User: The target is a TusA family sulfurtransferase from Sphingobium.

Target sequence: MTPRKSAEASPLTVDTRGMRCPWPVLRAARAMRESDHVVLLADDPIALKDVPDMARARGWQCNLAQDEVTATFTLKK

Starting nanobody: QVKLEESGGGLVQAGGSLRLSCAASGRTSGVVAMGWFRQTPGKERELVAAILIYSSSAHYADSVKGRFTISRDNAKSTVYLQMNSLKPEDTAVYYCAAFDDDEPGDYWGPGTQVTVSS

The predicted pose of the binder on its target:
């Protein structure tokens, strides 16, 4: 029996604070190749547009929680 | 695989303009971002401009901000770099890059020379 991912597995966390376009989106996209559940940390203001736009195009769920500096995106297939 | 081919490089006098084009072909559906890098001999490639495929958001190096504009066409297979107010310091080989969502998914063109004379 081979292991497989499930929607309920621990999320893959991707920390991209300190990075600017295009790197947060690229890192998140690559993580979603490996996991159905990714949590992305970003502090590039444009990620607030870029990450939801990617999720919509790919058909992923995207939830945003943010404080004054850091946006936390939860991406699910 | 993604194949990239640049065009539009050449010799131009300071203050002039050039437009670089980069045509992407092959399996492009996974490409998340495209951009332009440049390199002078003895130095590492540096990012000049990048554009995200899904949002069309763009990022520029500080040294080119306000002078260069990255864009892409509606077919989403060609990316352009409009270079205005060129300086001799902009002289470099310019490389198109594409970054797809599968690692390693960094694709590079062969490069095009831009030479800005005083």
């Amino acid at each position: 029996m081979t292991p497989r991912k499930s929607a309920e597995a621990s999320p893959l966390t991707v920390d991209t604070r300190g990075m600017r376009c295009p790197w947060p989106v690229l890192r998140a996209a690559r993580a979603m190749r490996e996991s159905d559940h990714v949590v992305l940390l970003a502090d590039d203001p444009i990620a607030l547009k870029d990450v939801p736009d990617m999720a919509r195009a790919r058909g992923w769920q995207c939830n945003l929680a943010q404080d004054e500096v850091t946006a936390t995106f939860t991406l699910k297939k | 695989q993604v194949k990239l081919e640049e065009s539009g490089g050449g010799l131009v006098q300071a203050g002039g303009s050039l437009r670089l084009s980069c045509a992407a072909s092959g399996r492009t559906s996974g490409v998340v971002a495209m951009g332009w890098f440049r390199q002078t001999p003895g130095k590492e490639r540096e990012l000049v401009a990048a554009i995200l495929i899904y949002s069309s958001s763009a990022h520029y190096a500080d040294s080119v901000k306000g002078r260069f504009t990255i864009s892409r066409d509606n077919a989403k297979s060609t990316v352009y770099l409009q270079m205005n107010s060129l300086k001799p310091e902009d002289t470099a080989v310019y490389y198109c890059a594409a970054f797809d969502d599968d690692e390693p998914g960094d694709y590079w063109g062969p490069g095009t020379q831009v030479t800005v004379s005083s």

All structures and outcomes here are computed, and none has been confirmed by experiment.

What happens with the binder swaps V32W and S55G together?

Advisor: V32 in CDR1 rests against target V25, L26 and A29. S55 in CDR2 touches target K49, D50 and D53 and hydrogen-bonds to D50. Predicted affinity falls sharply. W32 reaches target M54, R58 and W60, but G55 makes no lasting contact, and binder D100 loses its backbone hydrogen bond to target R30. The bulky ring may shift the binder, or the missing serine may loosen CDR2; this variant cannot separate the two.

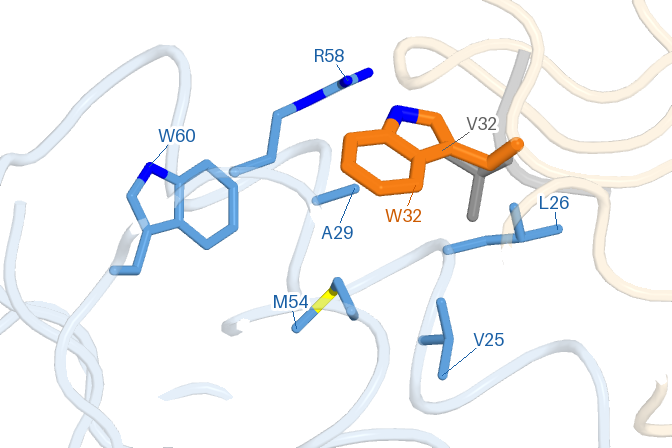
V32W beside target V25, L26, A29, M54, R58 and W60, with the old side chain gray, the new one orange and target residues blue. Dashes in these pictures mark polar contacts in a single prediction; the text counts only contacts that most of the models share.

User: What about S57W with D102Q?

Advisor: S57 in CDR2 touches target I46 and hydrogen-bonds to D50, while D102 in CDR3 forms a salt bridge with target R33. The variant is predicted to bind far worse. W57 lies against target I46 and K49 without the hydrogen bond. Q102 still touches R33, whose salt bridge passes to binder D101. Losing a polar partner for target D50 may be the cost, though neither swap is isolated.

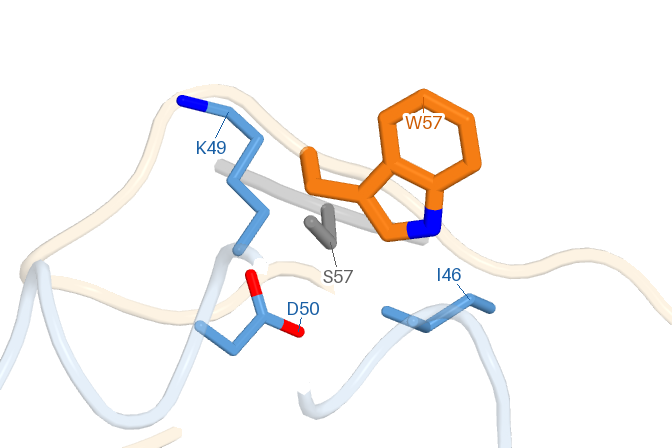
S57W with target I46, K49 and D50.

User: How does G105A fare?

Advisor: G105 in CDR3 only grazes target R30. Computed binding goes down, so the starting design remains the baseline. Alanine has equally little contact, leaving the result unexplained by the interface. Perhaps the loop needs a backbone shape that glycine adopts more easily.

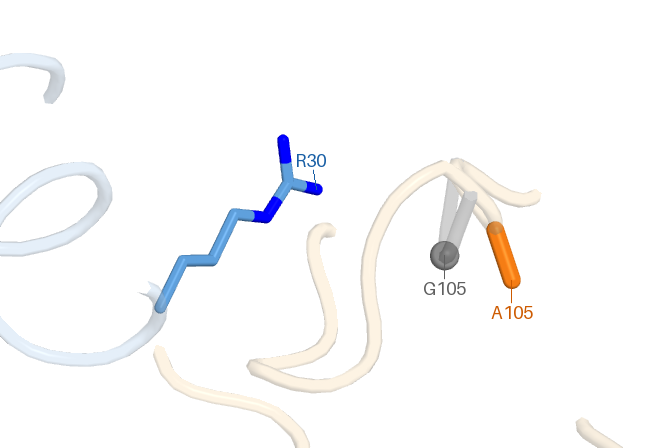
G105A near target R30.

User: And F99L?

Advisor: F99 in CDR3 sits against target W23 and L26. Predicted affinity is about the same, and the baseline keeps F99. Leucine covers both residues too, suggesting that this hydrophobic patch does not require an aromatic partner.

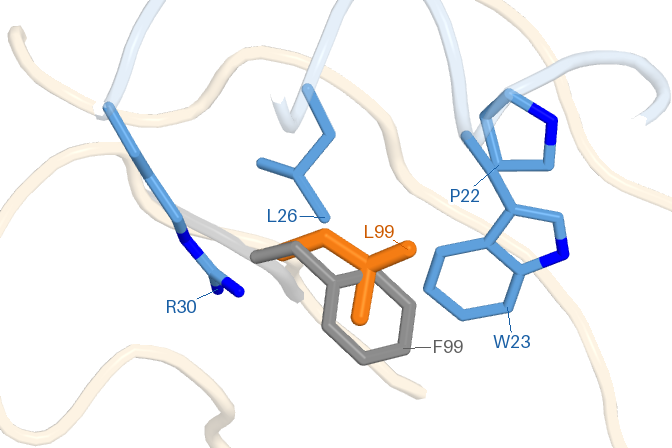
F99L with target P22, W23, L26 and R30.

User: What does D102Y do?

Advisor: It replaces the CDR3 aspartate that pairs with target R33. Computed binding hardly moves, and the swap is not kept. Tyrosine leans on R33 without a salt bridge, so either that bridge contributes little or the ring's contact makes up for it.

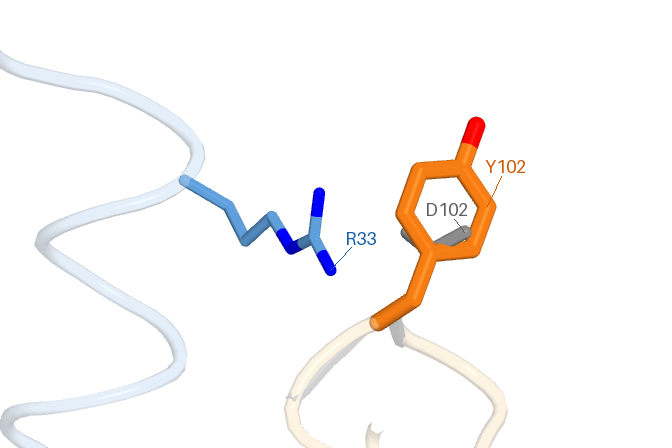
D102Y beside target R33.

User: Suppose A33I and D100S come together?

Advisor: A33 in CDR1 touches target P22, and D100 in CDR3 makes a backbone hydrogen bond to target R30. This variant is predicted to bind better and becomes the baseline. I33 spans target P22, W23 and L26, while S100 preserves the backbone bond. Other contacts rearrange, with binder H59 gaining target P22 and binder S57 leaving target I46. Isoleucine plausibly fills hydrophobic space that alanine leaves open, although this pair alone cannot assign the credit.

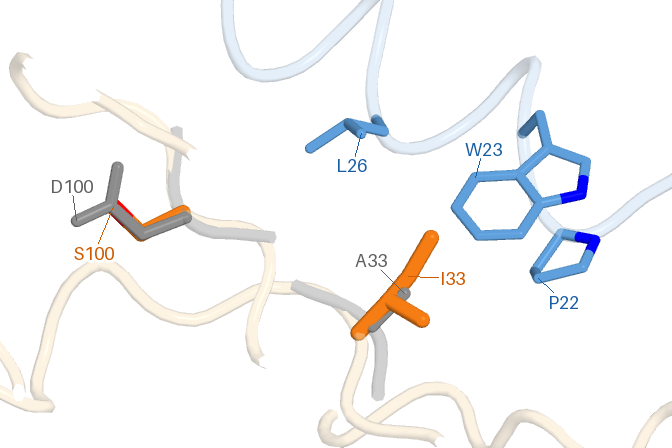
A33I and D100S, with target P22, W23 and L26.

User: On that baseline, what comes of S57R?

Advisor: Here S57 in CDR2 offers just a hydrogen bond to target D50. Predicted affinity rises, and S57R joins the baseline. Arginine runs alongside target K49 and forms salt bridges with both D50 and D53. Its long, positively charged side chain probably suits these two acids, which lie about a turn apart on a helix.

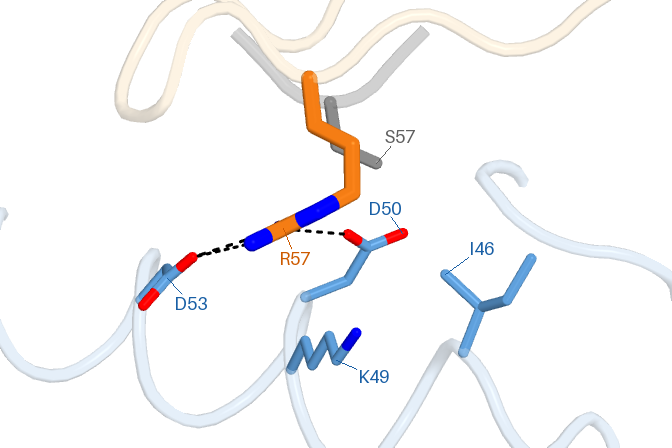
S57R with target I46, K49, D50 and D53.

User: What about F99Q?

Advisor: F99 still covers target W23 and L26. The swap is strongly disfavored by the calculation. No reliable bound arrangement emerges, so there are no new contacts to describe. Since leucine is tolerated here, the likely problem is placing a polar amide against a hydrophobic surface.

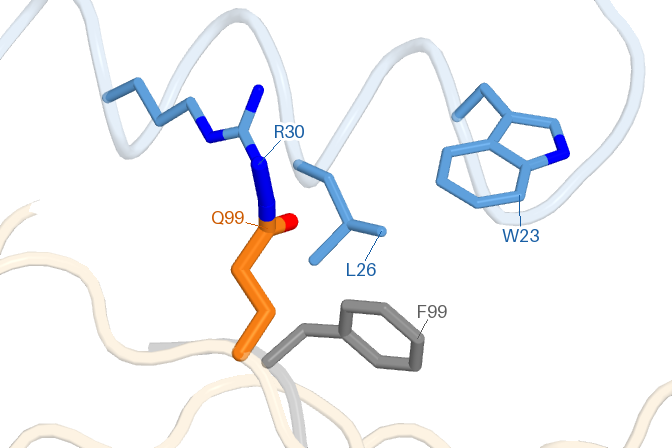
F99Q with target W23, L26 and R30.

User: What if S100D restores the original aspartate?

Advisor: S100 holds target R30 through a backbone hydrogen bond. Predicted affinity is essentially unchanged, and S100 stays. Aspartate keeps that bond, while binder D102 and E103 pick up contacts with target R33 and R30, respectively. The choice between these side chains seems unimportant, which points to A33I as the source of the earlier paired gain.

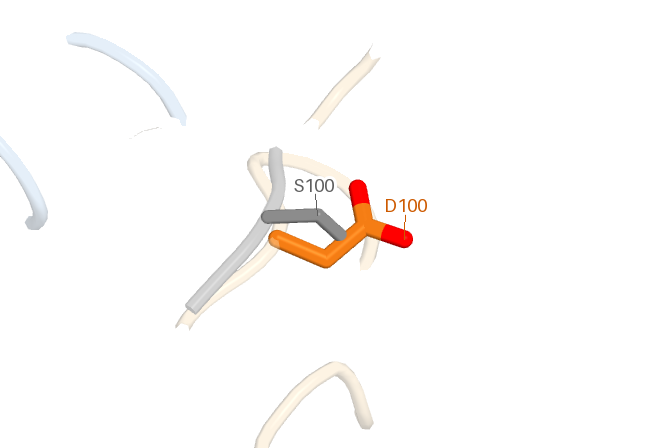
S100D, with no target residue near enough to be drawn.

User: How does D101F compare with the baseline?

Advisor: D101 in CDR3 nestles against target A29, R30 and R33 and forms a salt bridge with R58. Computed binding goes down steeply. Phenylalanine touches all four residues but cannot make the bridge. Among three arginines, a negative charge is probably worth much more than added hydrophobic surface.

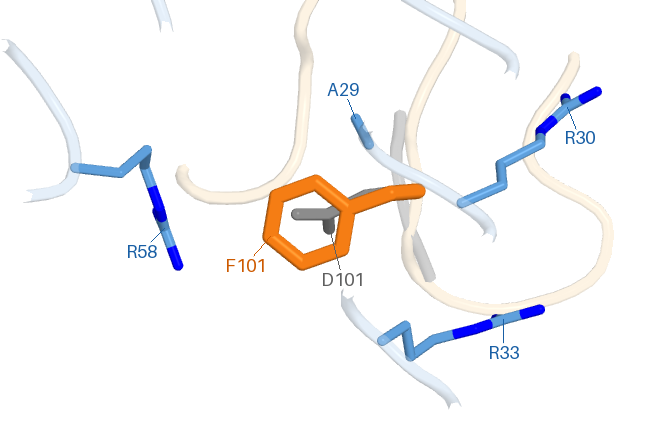
D101F among target A29, R30, R33 and R58.

User: And R57E combined with S100W?

Advisor: R57 touches target K49 and bridges to D50 and D53, while S100 has its backbone bond to target R30. Predicted affinity decreases. E57 only brushes target K49 and D50, W100 retains the backbone bond, and binder A50 loses target P22. Placing an acid near two target acids is a plausible cause, though the tryptophan may contribute.

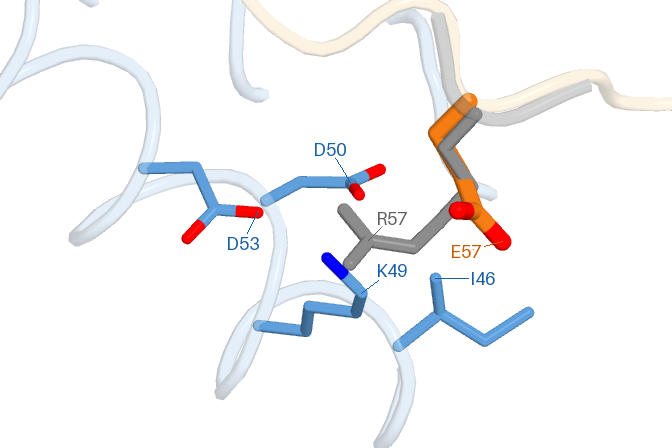
R57E with target I46, K49, D50 and D53.

User: What happens with L52R?

Advisor: L52 in CDR2 lies against target P22, V25 and D50. The variant is predicted to bind worse. Arginine gains a salt bridge to D50 but gives up the hydrophobic contacts. Binder H59 also loses its hydrogen bond to D50, and binder L47 parts from target W23. Another charge at an acid already paired with binder R57 apparently does not repay those losses.

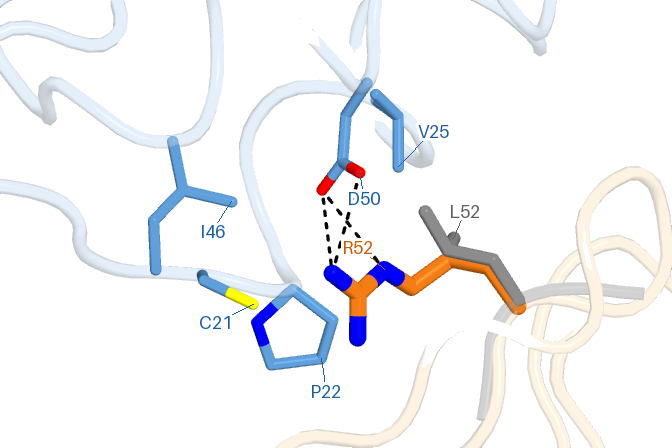
L52R with target C21, P22, V25, I46 and D50.

User: What is the effect of I33T?

Advisor: In the current baseline, I33 in CDR1 contacts target P22 and W23. Predicted affinity falls a long way. Threonine reaches only P22, while binder L47 loses target W23 and binder H59 loses target P22. A larger nonpolar side chain seems to hold this cluster together, consistent with the gain when isoleucine replaces alanine.

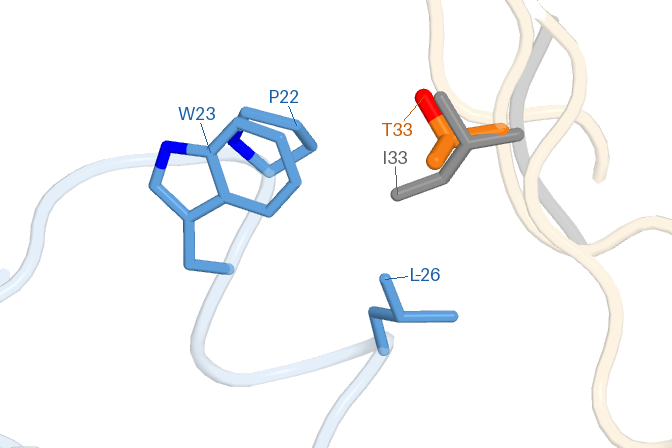
I33T beside target P22, W23 and L26.

User: How about V32L with F99M?

Advisor: V32 now touches target L26, and F99 touches target W23 and L26. The calculation shows no real preference, so neither swap is carried forward. L32 adds target M54, M99 keeps both of phenylalanine's partners, and binder D101 slips off target R33. Both positions appear to accept moderate hydrophobic substitutions, although opposing effects could be cancelling.

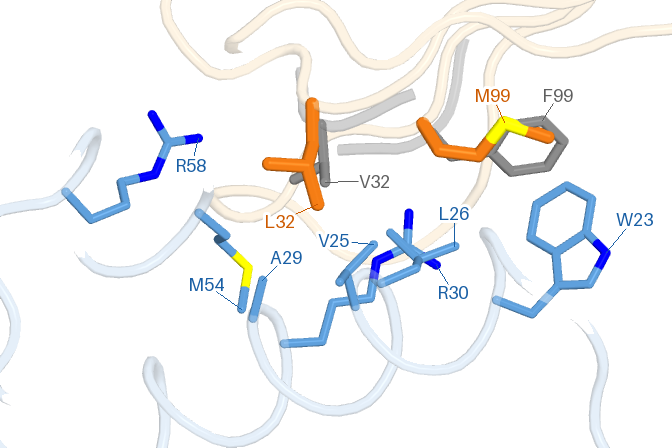
V32L and F99M with target W23, V25, L26, A29, R30, M54 and R58.

User: What does Y54L do?

Advisor: Y54 in CDR2 rests on target M54, A57 and R58 and hydrogen-bonds to R58. Computed binding stays about level, and the baseline retains tyrosine. Leucine keeps the contacts with target A57 and R58, suggesting that the hydrogen bond and the contact with target M54 are dispensable.

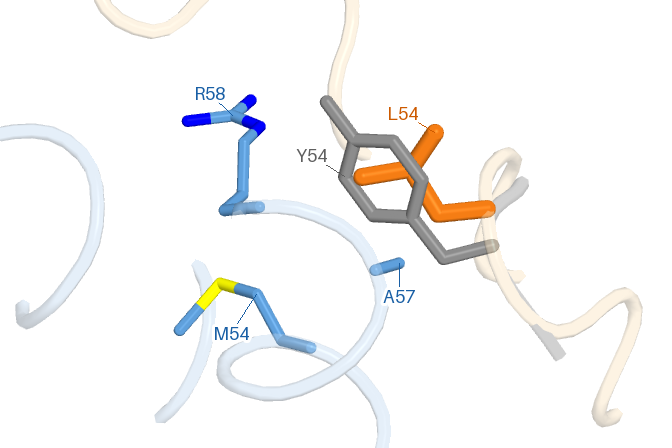
Y54L with target M54, A57 and R58.

User: And F99L together with D106Y?

Advisor: F99 covers target W23 and L26, and D106, also in CDR3, forms a salt bridge with target R30. This pair is predicted to bind much worse. L99 keeps its two partners, but Y106 loses the bridge and scarcely reaches W23. Binder I33, F37 and L47 all lose W23, despite new backbone bonds from binder E103 and P104 to target R30. Because F99L alone is neutral in the starting design, D106Y is the likelier cause, though the baseline has since changed.

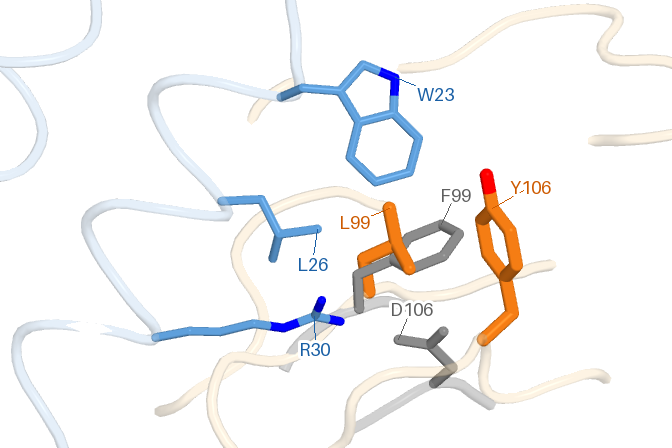
F99L and D106Y with target W23, L26 and R30.

User: Which design comes out best overall?

Advisor: It is the one carrying A33I, D100S and S57R, which is predicted to bind better than the start and has a confidently modelled interface.

Its sequence: QVKLEESGGGLVQAGGSLRLSCAASGRTSGVVIMGWFRQTPGKERELVAAILIYSSRAHYADSVKGRFTISRDNAKSTVYLQMNSLKPEDTAVYYCAAFSDDEPGDYWGPGTQVTVSS

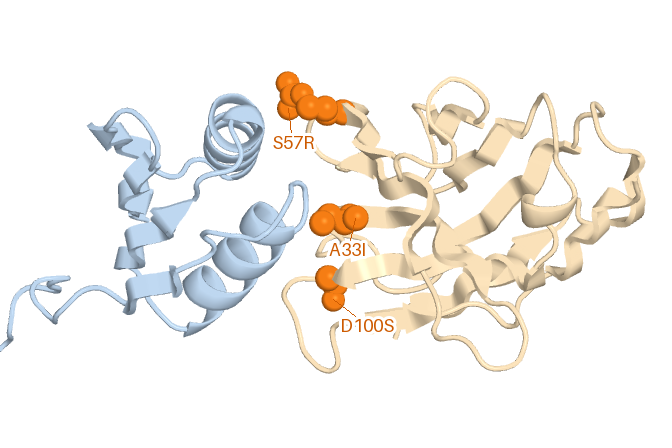
The whole final complex, with the target pale blue, the binder pale orange and side chains that differ from the start as orange spheres.

User: What does this target want from a binder?

Advisor: The predictions favor hydrophobic cover for target P22, W23, V25 and L26. On the binder, that means isoleucine at 33, leucine at 52 and a sizeable nonpolar residue such as phenylalanine or leucine at 99. Framework F37, L47 and A50 also contact this patch, though no variant tests them.

Around it, they favor complementary charges: arginine at binder 57 for target D50 and D53, aspartate at 101 for target R58, and probably aspartate at 106 for target R30. Glycine is preferred to alanine at binder 105, while 54, 100 and 102 tolerate the single swaps tried.

The calculations argue against polar or charged residues at binder 33, 52 and 99, and against trading the acid at 101 for an aromatic ring. With less certainty, because the evidence comes from paired swaps, they also discourage tryptophan at 32, glycine at 55, tryptophan or glutamate at 57, and tyrosine at 106.